Recognition of a DNA polymerase beta domain protein by a nanobody

A phenylalanine on one of the target's helices lay where the CDR1 and CDR3 loops of the starting nanobody met. From there, CDR3 reached across a strand to a patch of nonpolar side chains. The target was a DNA polymerase beta domain protein from Desulfurobacteriaceae, possibly one domain of a longer chain. All structures and changes in binding came from computation, not experiment.

Target sequence: MKGADVVRLLREKKDYLRREFGVKELLLFGSFARGDEGEESDVDLVVEFFPEYETFRNYMALKGYLEELLGRPLDLLVKGGIKRHFLTEIEKEALNV

Starting nanobody: QVQLQESGGGLVQAGGSLRLSCAASGNTFSIREMGWYRQAPGKERELVASITSRGITDYADSVKGRFTISRDNAKNTVYLQMNSLKPEDTAVYYCAAMMFVRGRSGIPLARFGMYWGQGTQVTVSS

Computed backbone of the complex, before any changes:
């Protein structure tokens, strides 16, 4: 599975993710975004939720859903927790979904 | 790094009330949500109630209308008012703090993690 396949799968689910999990924005970064992923690479995502959806239960539900959809371990980061300079570096390589 | 101290558990007759408290101390600035989970013998730990720092609440269906969660942000303390208690509510109740922790990629304060208290027994007799 390549980064383009991940983006395609996530985009196919965009309306569902927004409706069911309150996903406002989702970015793919890391090895899958750069195209240098290995067989054991995690999928790295940054999520921004609408404010009322930023809860632990919703985060874990989204993480579980996406891990099942992608068939791979996920490192799911929450945008609001990321310091500005790290977010800037992520955005340089990130693919919007 | 964060410590959670529960209090207020005990034995009560069905129909009675209890109020649980949980105070967080230590490195508390990254706590985004606090709440209560419970575990009865032979069952999985389940969410009872949670509240975010913005006041967004979540309740298990089995406790809606009977339990109320509230939070004192200044004290990093969460309360669970338990009314109309039933024998089925008998469990160990665990305070939980849900906070941003380091992601697997190494980015600090980036993913949700959870820390547990030691638990407090609630027993509801018929």
């Amino acid at each position: 599975m390549k980064g383009a396949d991940v983006v395609r799968l996530l985009r196919e689910k965009k309306d569902y993710l927004r409706r069911e999990f309150g996903v406002k924005e989702l970015l793919l970064f890391g090895s899958f975004a750069r195209g240098d992923e290995g067989e054991e690479s995690d999928v790295d995502l940054v999520v921004e939720f609408f404010p009322e959806y930023e809860t632990f239960r919703n985060y874990m539900a989204l993480k579980g859903y996406l891990e099942e959809l992608l068939g791979r371990p996920l490192d799911l980061l929450v945008k609001g927790g990321i310091k500005r300079h790290f977010l800037t570096e992520i955005e340089k390589e990130a693919l919007n979904v | 790094q964060v410590q959670l101290q529960e209090s207020g558990g005990g034995l009560v007759q069905a129909g009675g009330s209890l109020r649980l408290s949980c105070a967080a101390s230590g490195n508390t600035f990254s706590i985004r949500e606090m709440g209560w989970y419970r575990q009865a013998p032979g069952k999985e730990r389940e969410l009872v109630a949670s509240i975010t720092s913005r006041g967004i609440t979540d309740y298990a269906d089995s406790v809606k209308g009977r339990f109320t969660i509230s939070r004192d942000n200044a004290k990093n303390t969460v309360y669970l008012q338990m009314n109309s208690l039933k024998p089925e509510d008998t469990a160990v109740y665990y305070c939980a703090a849900m906070m941003f922790v380091r992601g697997r990629s190494g980015i600090p304060l980036a993913r949700f993690g959870m820390y547990w208290g030691q638990g407090t027994q609630v027993t509801v007799s018929s």

Residues are numbered sequentially along each chain, without an antibody numbering scheme. Every replacement was made in the nanobody, and each variant was compared with the parent sequence, the best design up to that point.

Step 1. Ile56→Thr shortened a CDR2 side chain resting against the target's Glu52, while Gly103→Asp put an acid in CDR3 where glycine had grazed the target's Asp75 and Leu77. A large loss was predicted, and the starting sequence remained the parent. The variant could not be placed reliably; repulsion from Asp75 was one possible cause.

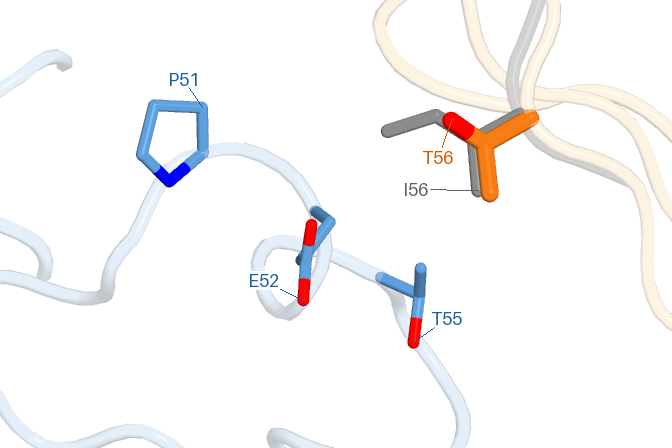
Ile56→Thr, overlaid on the parent pose near target Pro51, Glu52 and Thr55, with the old side chain gray, the new one orange and target residues blue. Dashes in these pictures mark polar contacts in a single prediction; the text goes by what most predictions agree on, which may be fewer bonds.

Step 2. Glu33→Ile and Ser105→Gly altered two polar contacts. Glu33 had touched the target's Thr55 and hydrogen-bonded to the Phe56 backbone, and Ser105 had bonded to target Asp75. The modelled interface deteriorated sharply. No dependable pose emerged, perhaps because neither new residue had a side chain capable of hydrogen bonding.

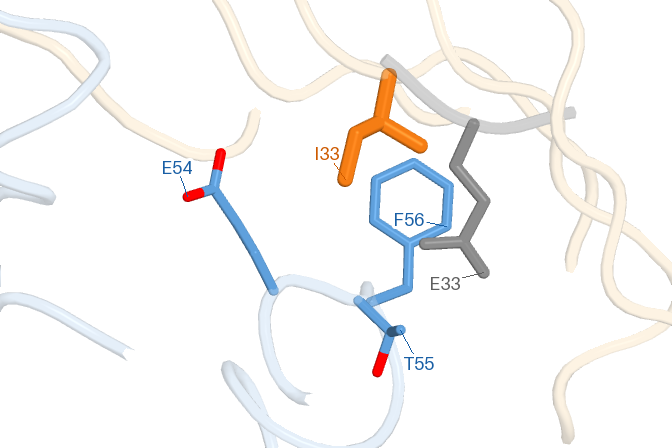
Glu33→Ile beside target Glu54, Thr55 and Phe56.

Step 3. Arg104→Asn was paired with Arg111→Trp. Arg104 had lain against the target's Asp75 and bonded to it through the backbone; Arg111 had only brushed target Tyr59 and the Asp75–Leu77 strand. Predicted binding was weaker, and the pose uncertain. Removing positive charge near an aspartate may have contributed.

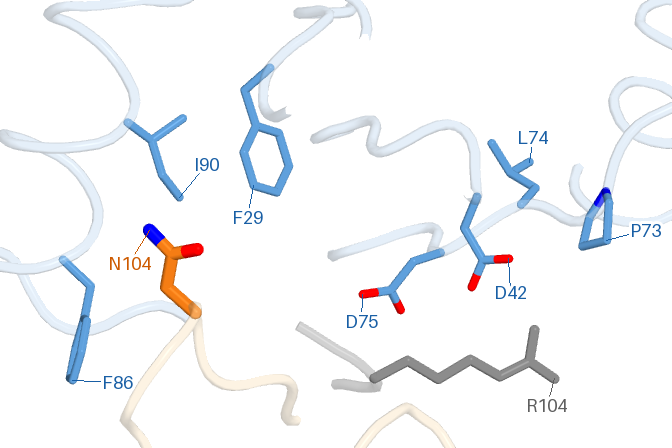
Arg104→Asn, overlaid on the parent pose near target Asp42 and Asp75.

Step 4. Phe100→Met, Arg111→Lys and Met114→Leu each preserved broad chemical character. Phe100 had covered the target's Val78 and Gly81, Arg111 had skirted the strand, and Met114 had met target Phe56. The set was predicted to be strongly deleterious. Without a trustworthy pose, it could only be inferred that side-chain shape mattered as well as polarity.

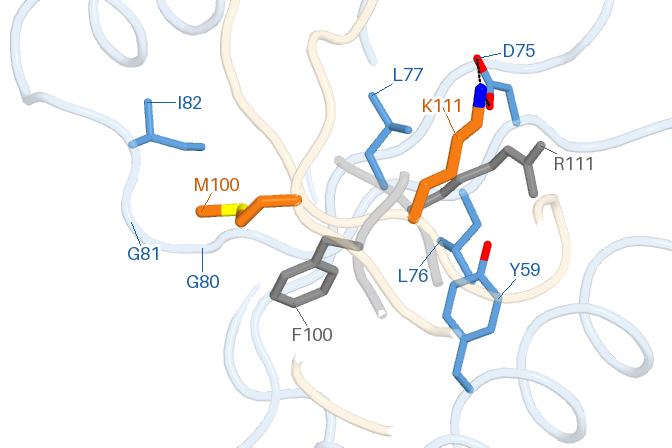
Phe100→Met and Arg111→Lys near target Tyr59, Leu77, Gly80 and Gly81.

Step 5. Pro108→Phe, Leu109→Tyr and Ala110→Gly rewrote a stretch of CDR3. Pro108 had touched the target's Phe86, Leu109 had grazed Gly81 and Ile82, and Ala110 had leaned on Leu77 while bonding backbone to backbone with Val78. The result was a large predicted gain, and this variant became the parent sequence. Phe108 reached target Phe29 and Ile90 as well as Phe86, whereas Tyr109 stayed peripheral. Gly110 gave up the Leu77 contact but kept the Val78 bond, and the nanobody's Phe112 gained a backbone hydrogen bond to target Tyr59. An aromatic ring plausibly filled the nonpolar patch better than proline, though no single replacement could be credited.

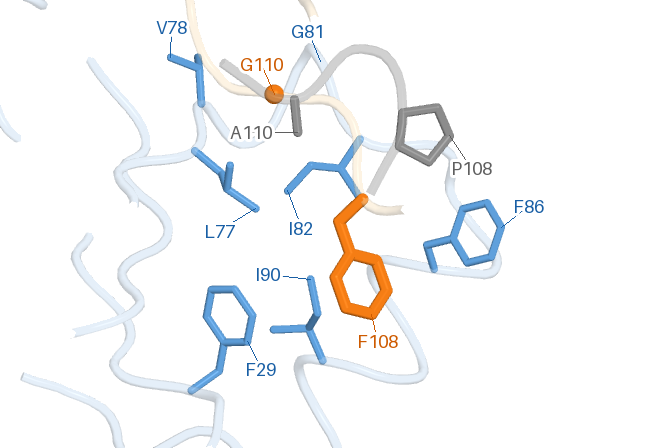
Ala110→Gly and Pro108→Phe among target Phe29, Leu77, Val78, Phe86 and Ile90.

Step 6. Tyr109→Gln and Arg111→Leu changed residues at the fringe, the former near the target's Leu77, Gly81 and Ile82, the latter near Tyr59 and the strand. Together they were predicted to destabilize the complex greatly. The pose was unresolved, and the sparse original contacts did not explain the loss.

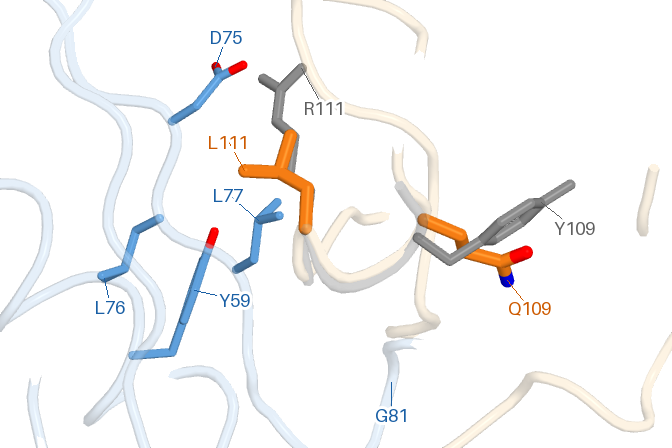
Arg111→Leu and Tyr109→Gln near target Tyr59, Asp75, Leu77 and Gly81.

Step 7. Asp58→Asn, Phe100→Gln and Gly103→Tyr came together. Asp58 had formed a salt bridge with the target's Arg57, Phe100 had covered Val78, Gly80 and Gly81, and Gly103 had sat lightly beside Asp75. Predicted binding was much weaker, with no reliable placement. A flexible amide was probably a poor substitute for a flat ring over the target's glycines, but the other replacements could also have been responsible.

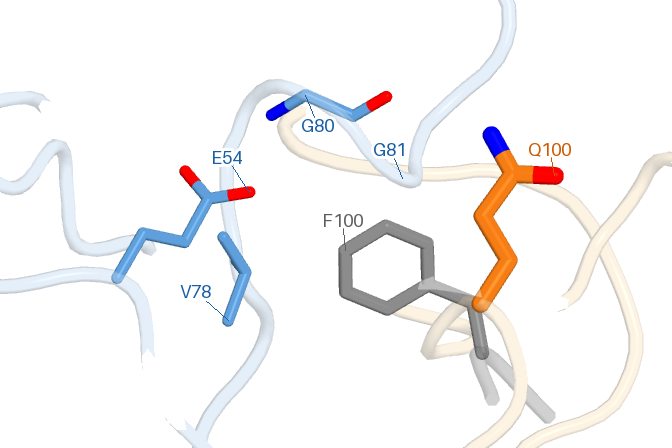
Phe100→Gln, overlaid on the parent pose near target Val78, Gly80 and Gly81.

Step 8. Phe108→Gly, Tyr109→Thr and Gly110→Ala replaced the ring on the target's Phe29, Phe86 and Ile90, its peripheral neighbor, and the glycine bonded to target Val78. A severe predicted loss followed. No convincing complex was obtained; glycine at 108 would presumably have left the nonpolar patch poorly covered.

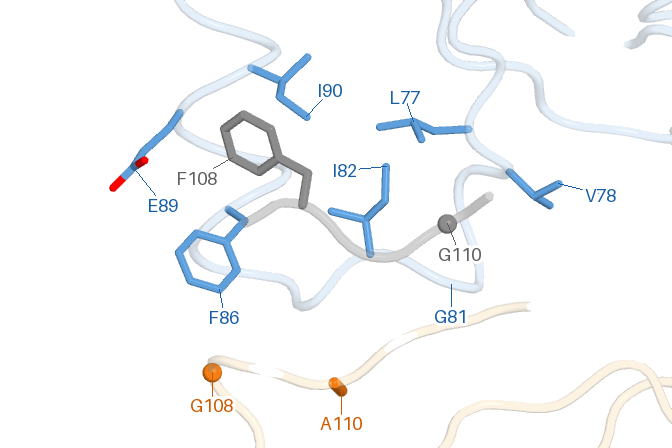
Gly110→Ala and Phe108→Gly, overlaid on the parent pose near target Leu77, Val78, Phe86 and Ile90.

Step 9. Phe100→Tyr added a hydroxyl to the ring over the target's Val78, Gly80 and Gly81. It was accompanied by Gly110→Ala at the Val78 backbone bond and Met114→Thr at target Phe56. The modelled interface deteriorated greatly. Tyr100 gained a hydrogen bond to target Glu54 and Ala110 touched Leu77, but Thr114 scarcely reached Phe56 and Phe112 lost its bond to Tyr59. The added contacts apparently did not repay those lost along the helix.

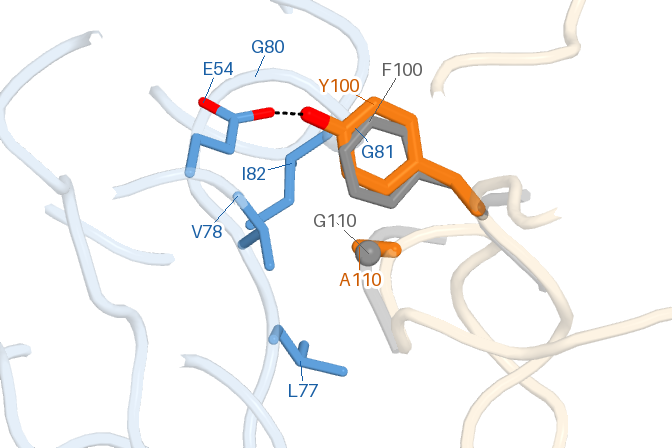
Phe100→Tyr and Gly110→Ala near target Glu54, Leu77, Val78 and Gly81.

Step 10. Arg104→Glu reversed a charge that, in this parent, paired with the target's Asp42 and lay against Asp75. Phe112→Tyr modified the ring resting on target Thr55, Phe56 and Tyr59. The pair was predicted to be highly deleterious, and the pose was indeterminate. Glutamate between two aspartates was a likely source of repulsion, leaving the hydroxyl's own effect unknown.

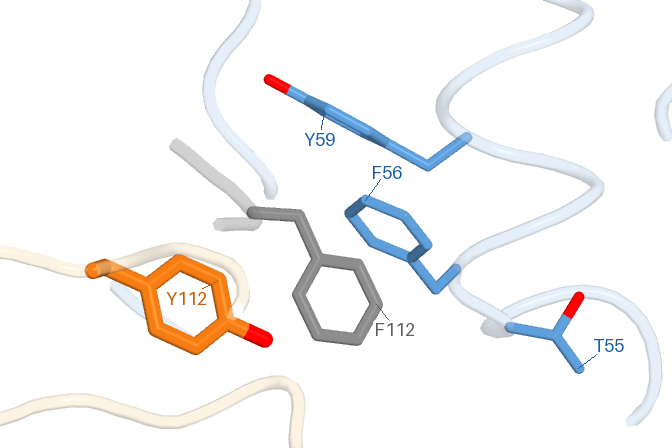
Phe112→Tyr, overlaid on the parent pose near target Thr55, Phe56 and Tyr59.

Step 11. Arg104→Lys retained the positive charge by the target's Asp42 and Asp75. Ile107→Phe enlarged a residue touching target Phe86, and Tyr109→Trp enlarged one at the fringe. Predicted binding fell steeply. Lys104 preserved the salt bridge and backbone bond, but Phe107 made only glancing contact with Phe86 and Trp109 gained nothing. The larger rings may have fitted the loop poorly, although the contacts changed little for so large a loss.

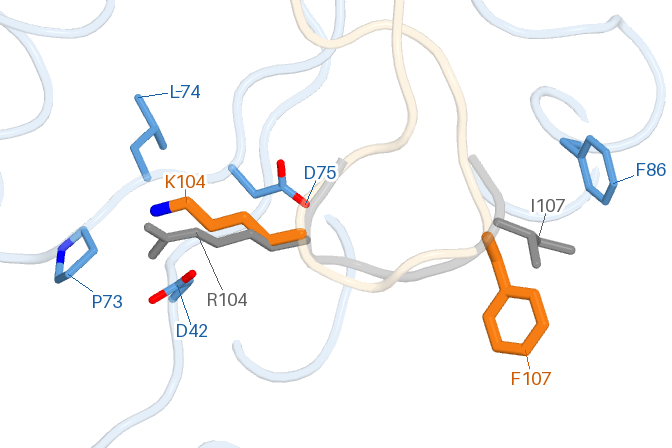
Arg104→Lys and Ile107→Phe near target Asp42, Asp75 and Phe86.

Step 12. Met98→Trp added bulk against the target's Phe56, while Tyr109→Thr and Gly110→Thr put branched residues at the fringe and at the bond to target Val78. The combination was predicted to destabilize the complex severely. Its arrangement remained uncertain, and crowding at either 98 or 110 was conceivable.

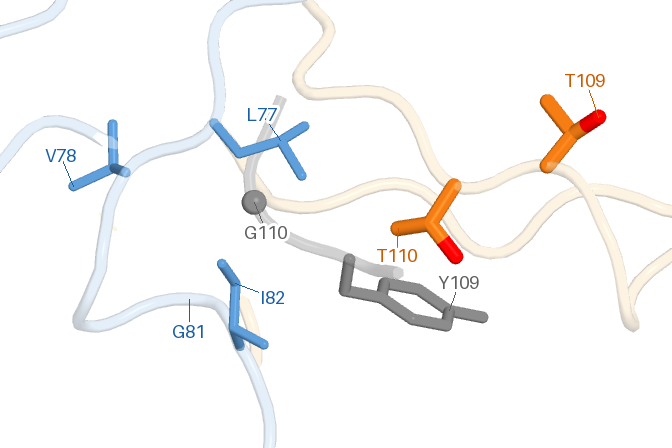
Gly110→Thr and Tyr109→Thr, overlaid on the parent pose near target Leu77, Val78, Gly81 and Ile82.

Step 13. Arg54→Gly removed a CDR2 side chain that had brushed the target's Pro51, and Tyr109→Thr shortened the residue near target Gly81. There was a large predicted loss. Gly54 made no lasting contact, Thr109 hydrogen-bonded to the Gly81 backbone, and Phe112 exchanged target Thr55 for Val78. That shift suggested a resettling of CDR3 for which the new bond did not compensate.

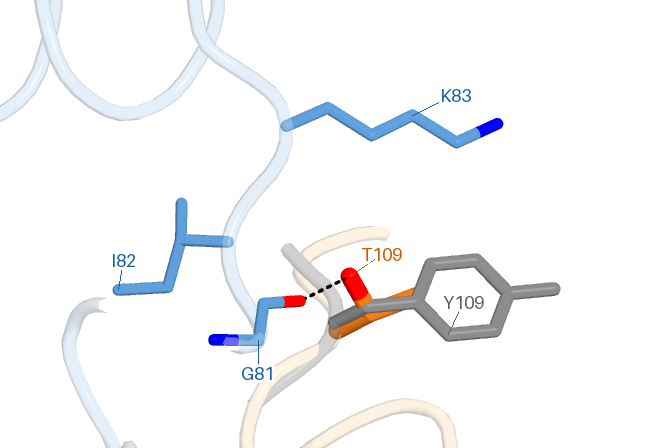
Tyr109→Thr beside target Gly81, Ile82 and Lys83.

Step 14. Asp58→Leu replaced the acid paired with the target's Arg57, and Phe108→Tyr added a hydroxyl to the ring on target Phe29, Phe86 and Ile90. The modelled interface improved, and both replacements entered the parent sequence. Leu58 lay against Arg57, while Tyr108 kept the ring's partners and added Leu77. The salt bridge was evidently dispensable here, perhaps because leucine could use the hydrocarbon portion of arginine. Either replacement might have supplied the gain.

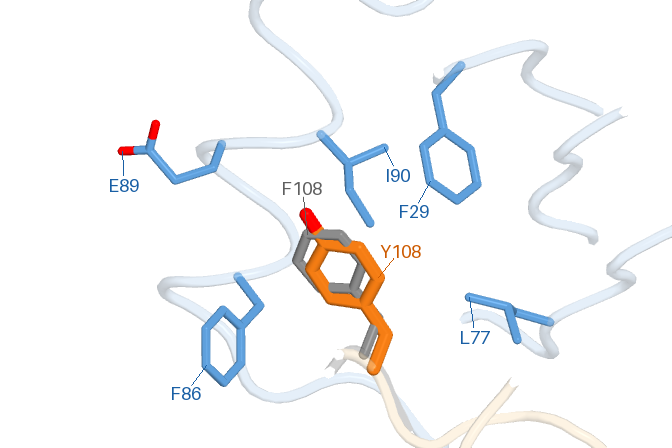
Phe108→Tyr among target Phe29, Leu77, Phe86, Glu89 and Ile90.

Step 15. Arg32→Tyr, Gly103→Ile and Met114→Asp affected, respectively, a salt bridge to the target's Glu54, a light touch on Asp75 and Leu77, and packing on Phe56. Predicted binding was far weaker. No firm pose was found, as might be expected after removing an ion pair and setting an acid beside an aromatic ring.

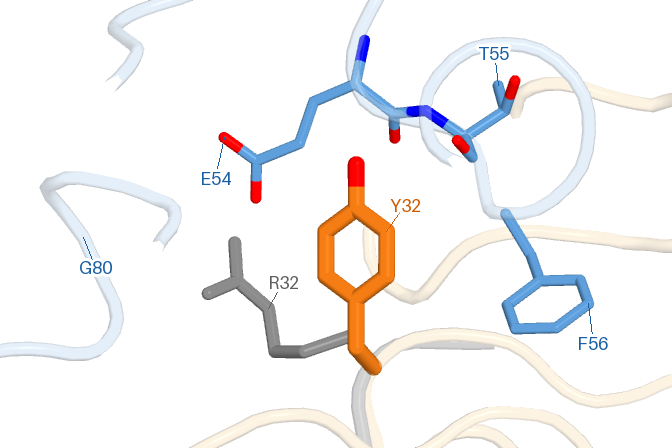
Arg32→Tyr, overlaid on the parent pose near target Glu54, Thr55 and Phe56.

Step 16. Ile56→Phe, Met98→Ile and Gly103→Leu changed the residues next to the target's Glu52, Phe56 and Asp75, respectively. They were predicted to be markedly deleterious. Phe56 of the nanobody added target Pro51, Ile98 still met target Phe56, and Leu103 pressed on Asp75. However, Arg104 and Phe112 lost their backbone bonds to target Asp75 and Tyr59, suggesting that the new packing displaced CDR3.

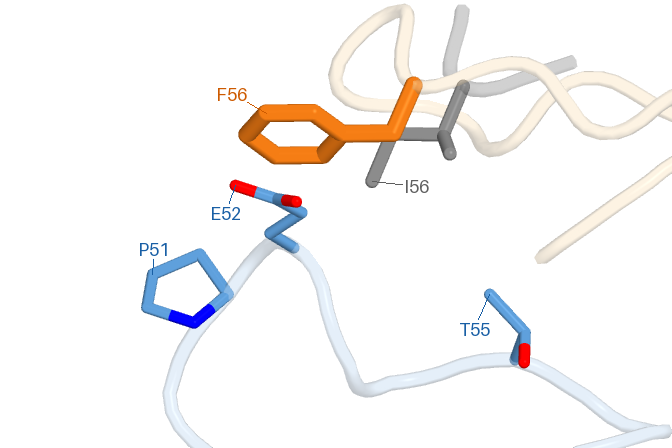
Ile56→Phe beside target Pro51, Glu52 and Thr55.

Step 17. Gly103→Thr and Tyr109→Thr altered two residues that had lightly touched the target's Leu77 and its surroundings. The modelled interface deteriorated substantially. Thr103 had no steady partner, and Thr109 remained marginal. Despite new contacts elsewhere, including a backbone bond between Gly110 and target Gly81, Arg104 lost its Asp42 salt bridge and Asp75 bond, and Tyr108 left target Phe29. As in the preceding step, a side chain at 103 may have disturbed the loop's course.

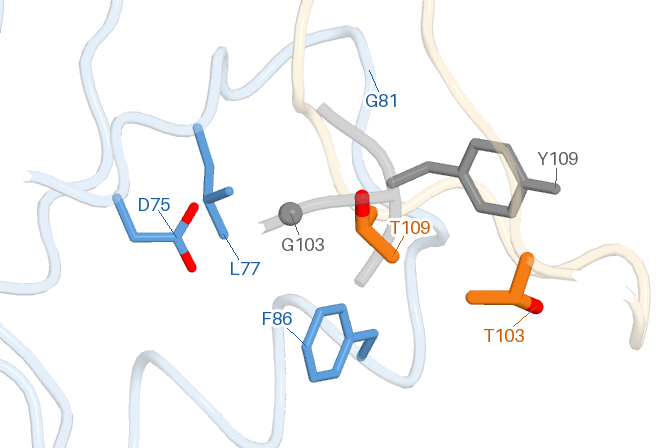
Tyr109→Thr and Gly103→Thr near target Asp75, Leu77, Gly81 and Phe86.

Step 18. Arg32→Asn removed the charge facing the target's Glu54, Tyr109→Arg added one at the fringe, and Phe112→Gly deleted the ring on target Phe56 and Tyr59. A heavy loss was predicted, without a credible pose. Giving up both an ion pair and aromatic packing probably left the helical side of the site poorly held.

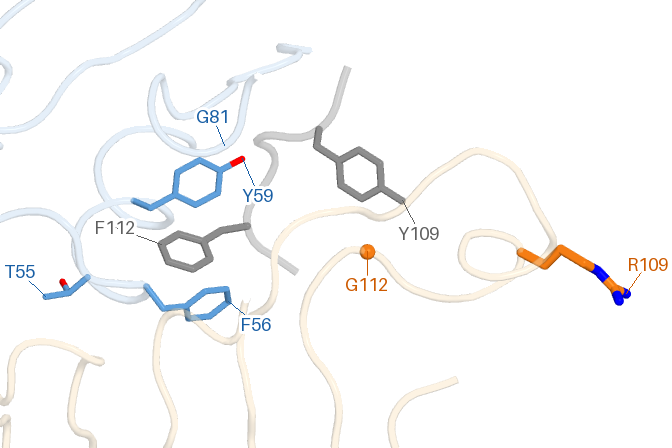
Phe112→Gly and Tyr109→Arg, overlaid on the parent pose near target Phe56, Tyr59 and Gly81.

Step 19. Gly110→Lys put a long side chain at the backbone bond to the target's Val78, and Arg111→Lys changed its neighbor near target Tyr59 and the strand. This pair was predicted to destabilize the complex strongly. The binding mode was unsettled; so close an approach of backbones may have left little room for lysine at 110.

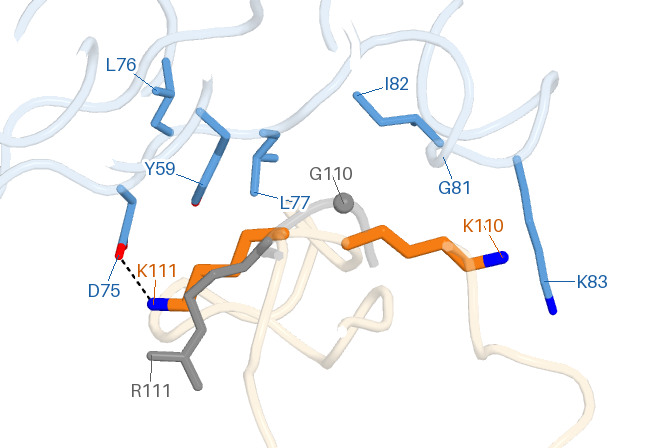
Gly110→Lys and Arg111→Lys near target Tyr59, Asp75, Leu77 and Gly81.

The best design was that of step 14, which differed from the start by Asp58→Leu, Pro108→Tyr, Leu109→Tyr and Ala110→Gly. Its interface was modelled with confidence, and its predicted binding was far stronger than that of the starting nanobody.

Final nanobody: QVQLQESGGGLVQAGGSLRLSCAASGNTFSIREMGWYRQAPGKERELVASITSRGITLYADSVKGRFTISRDNAKNTVYLQMNSLKPEDTAVYYCAAMMFVRGRSGIYYGRFGMYWGQGTQVTVSS

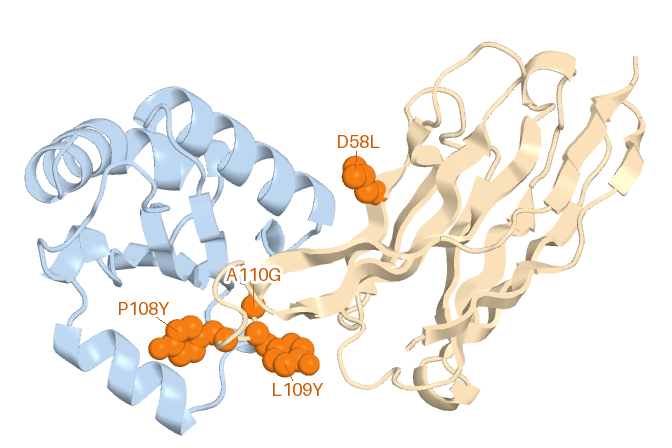
The final complex, with the target pale blue, the nanobody pale orange and side chains differing from the start as orange spheres.

The predictions favored a binder that covered two nonpolar regions and followed the strand between them. An aromatic residue at nanobody position 108 suited the target's Phe29, Leu77, Phe86 and Ile90. Met98, Phe112 and Met114 gathered around target Phe56, and Phe100 lay over Val78 and Gly81. Backbone hydrogen bonds from nanobody positions 104, 110 and 112 to target Asp75, Val78 and Tyr59 held CDR3 along the site.

At the edges, the favored design set Arg32 and Arg104 against the target's Glu54 and Asp42, Glu33 against its Phe56 backbone, and the aliphatic Ile56 and Leu58 against Glu52 and Arg57. It kept glycine at 103 and 110, and Tyr109 and Arg111 despite their slight contacts, possibly for the sake of loop shape. Because replacements always came in groups, these preferences remained inferences. The predictions argued against acids near the target's aspartates, against small or polar residues in the nonpolar core, and against added contacts that came at the expense of the CDR3 backbone bonds.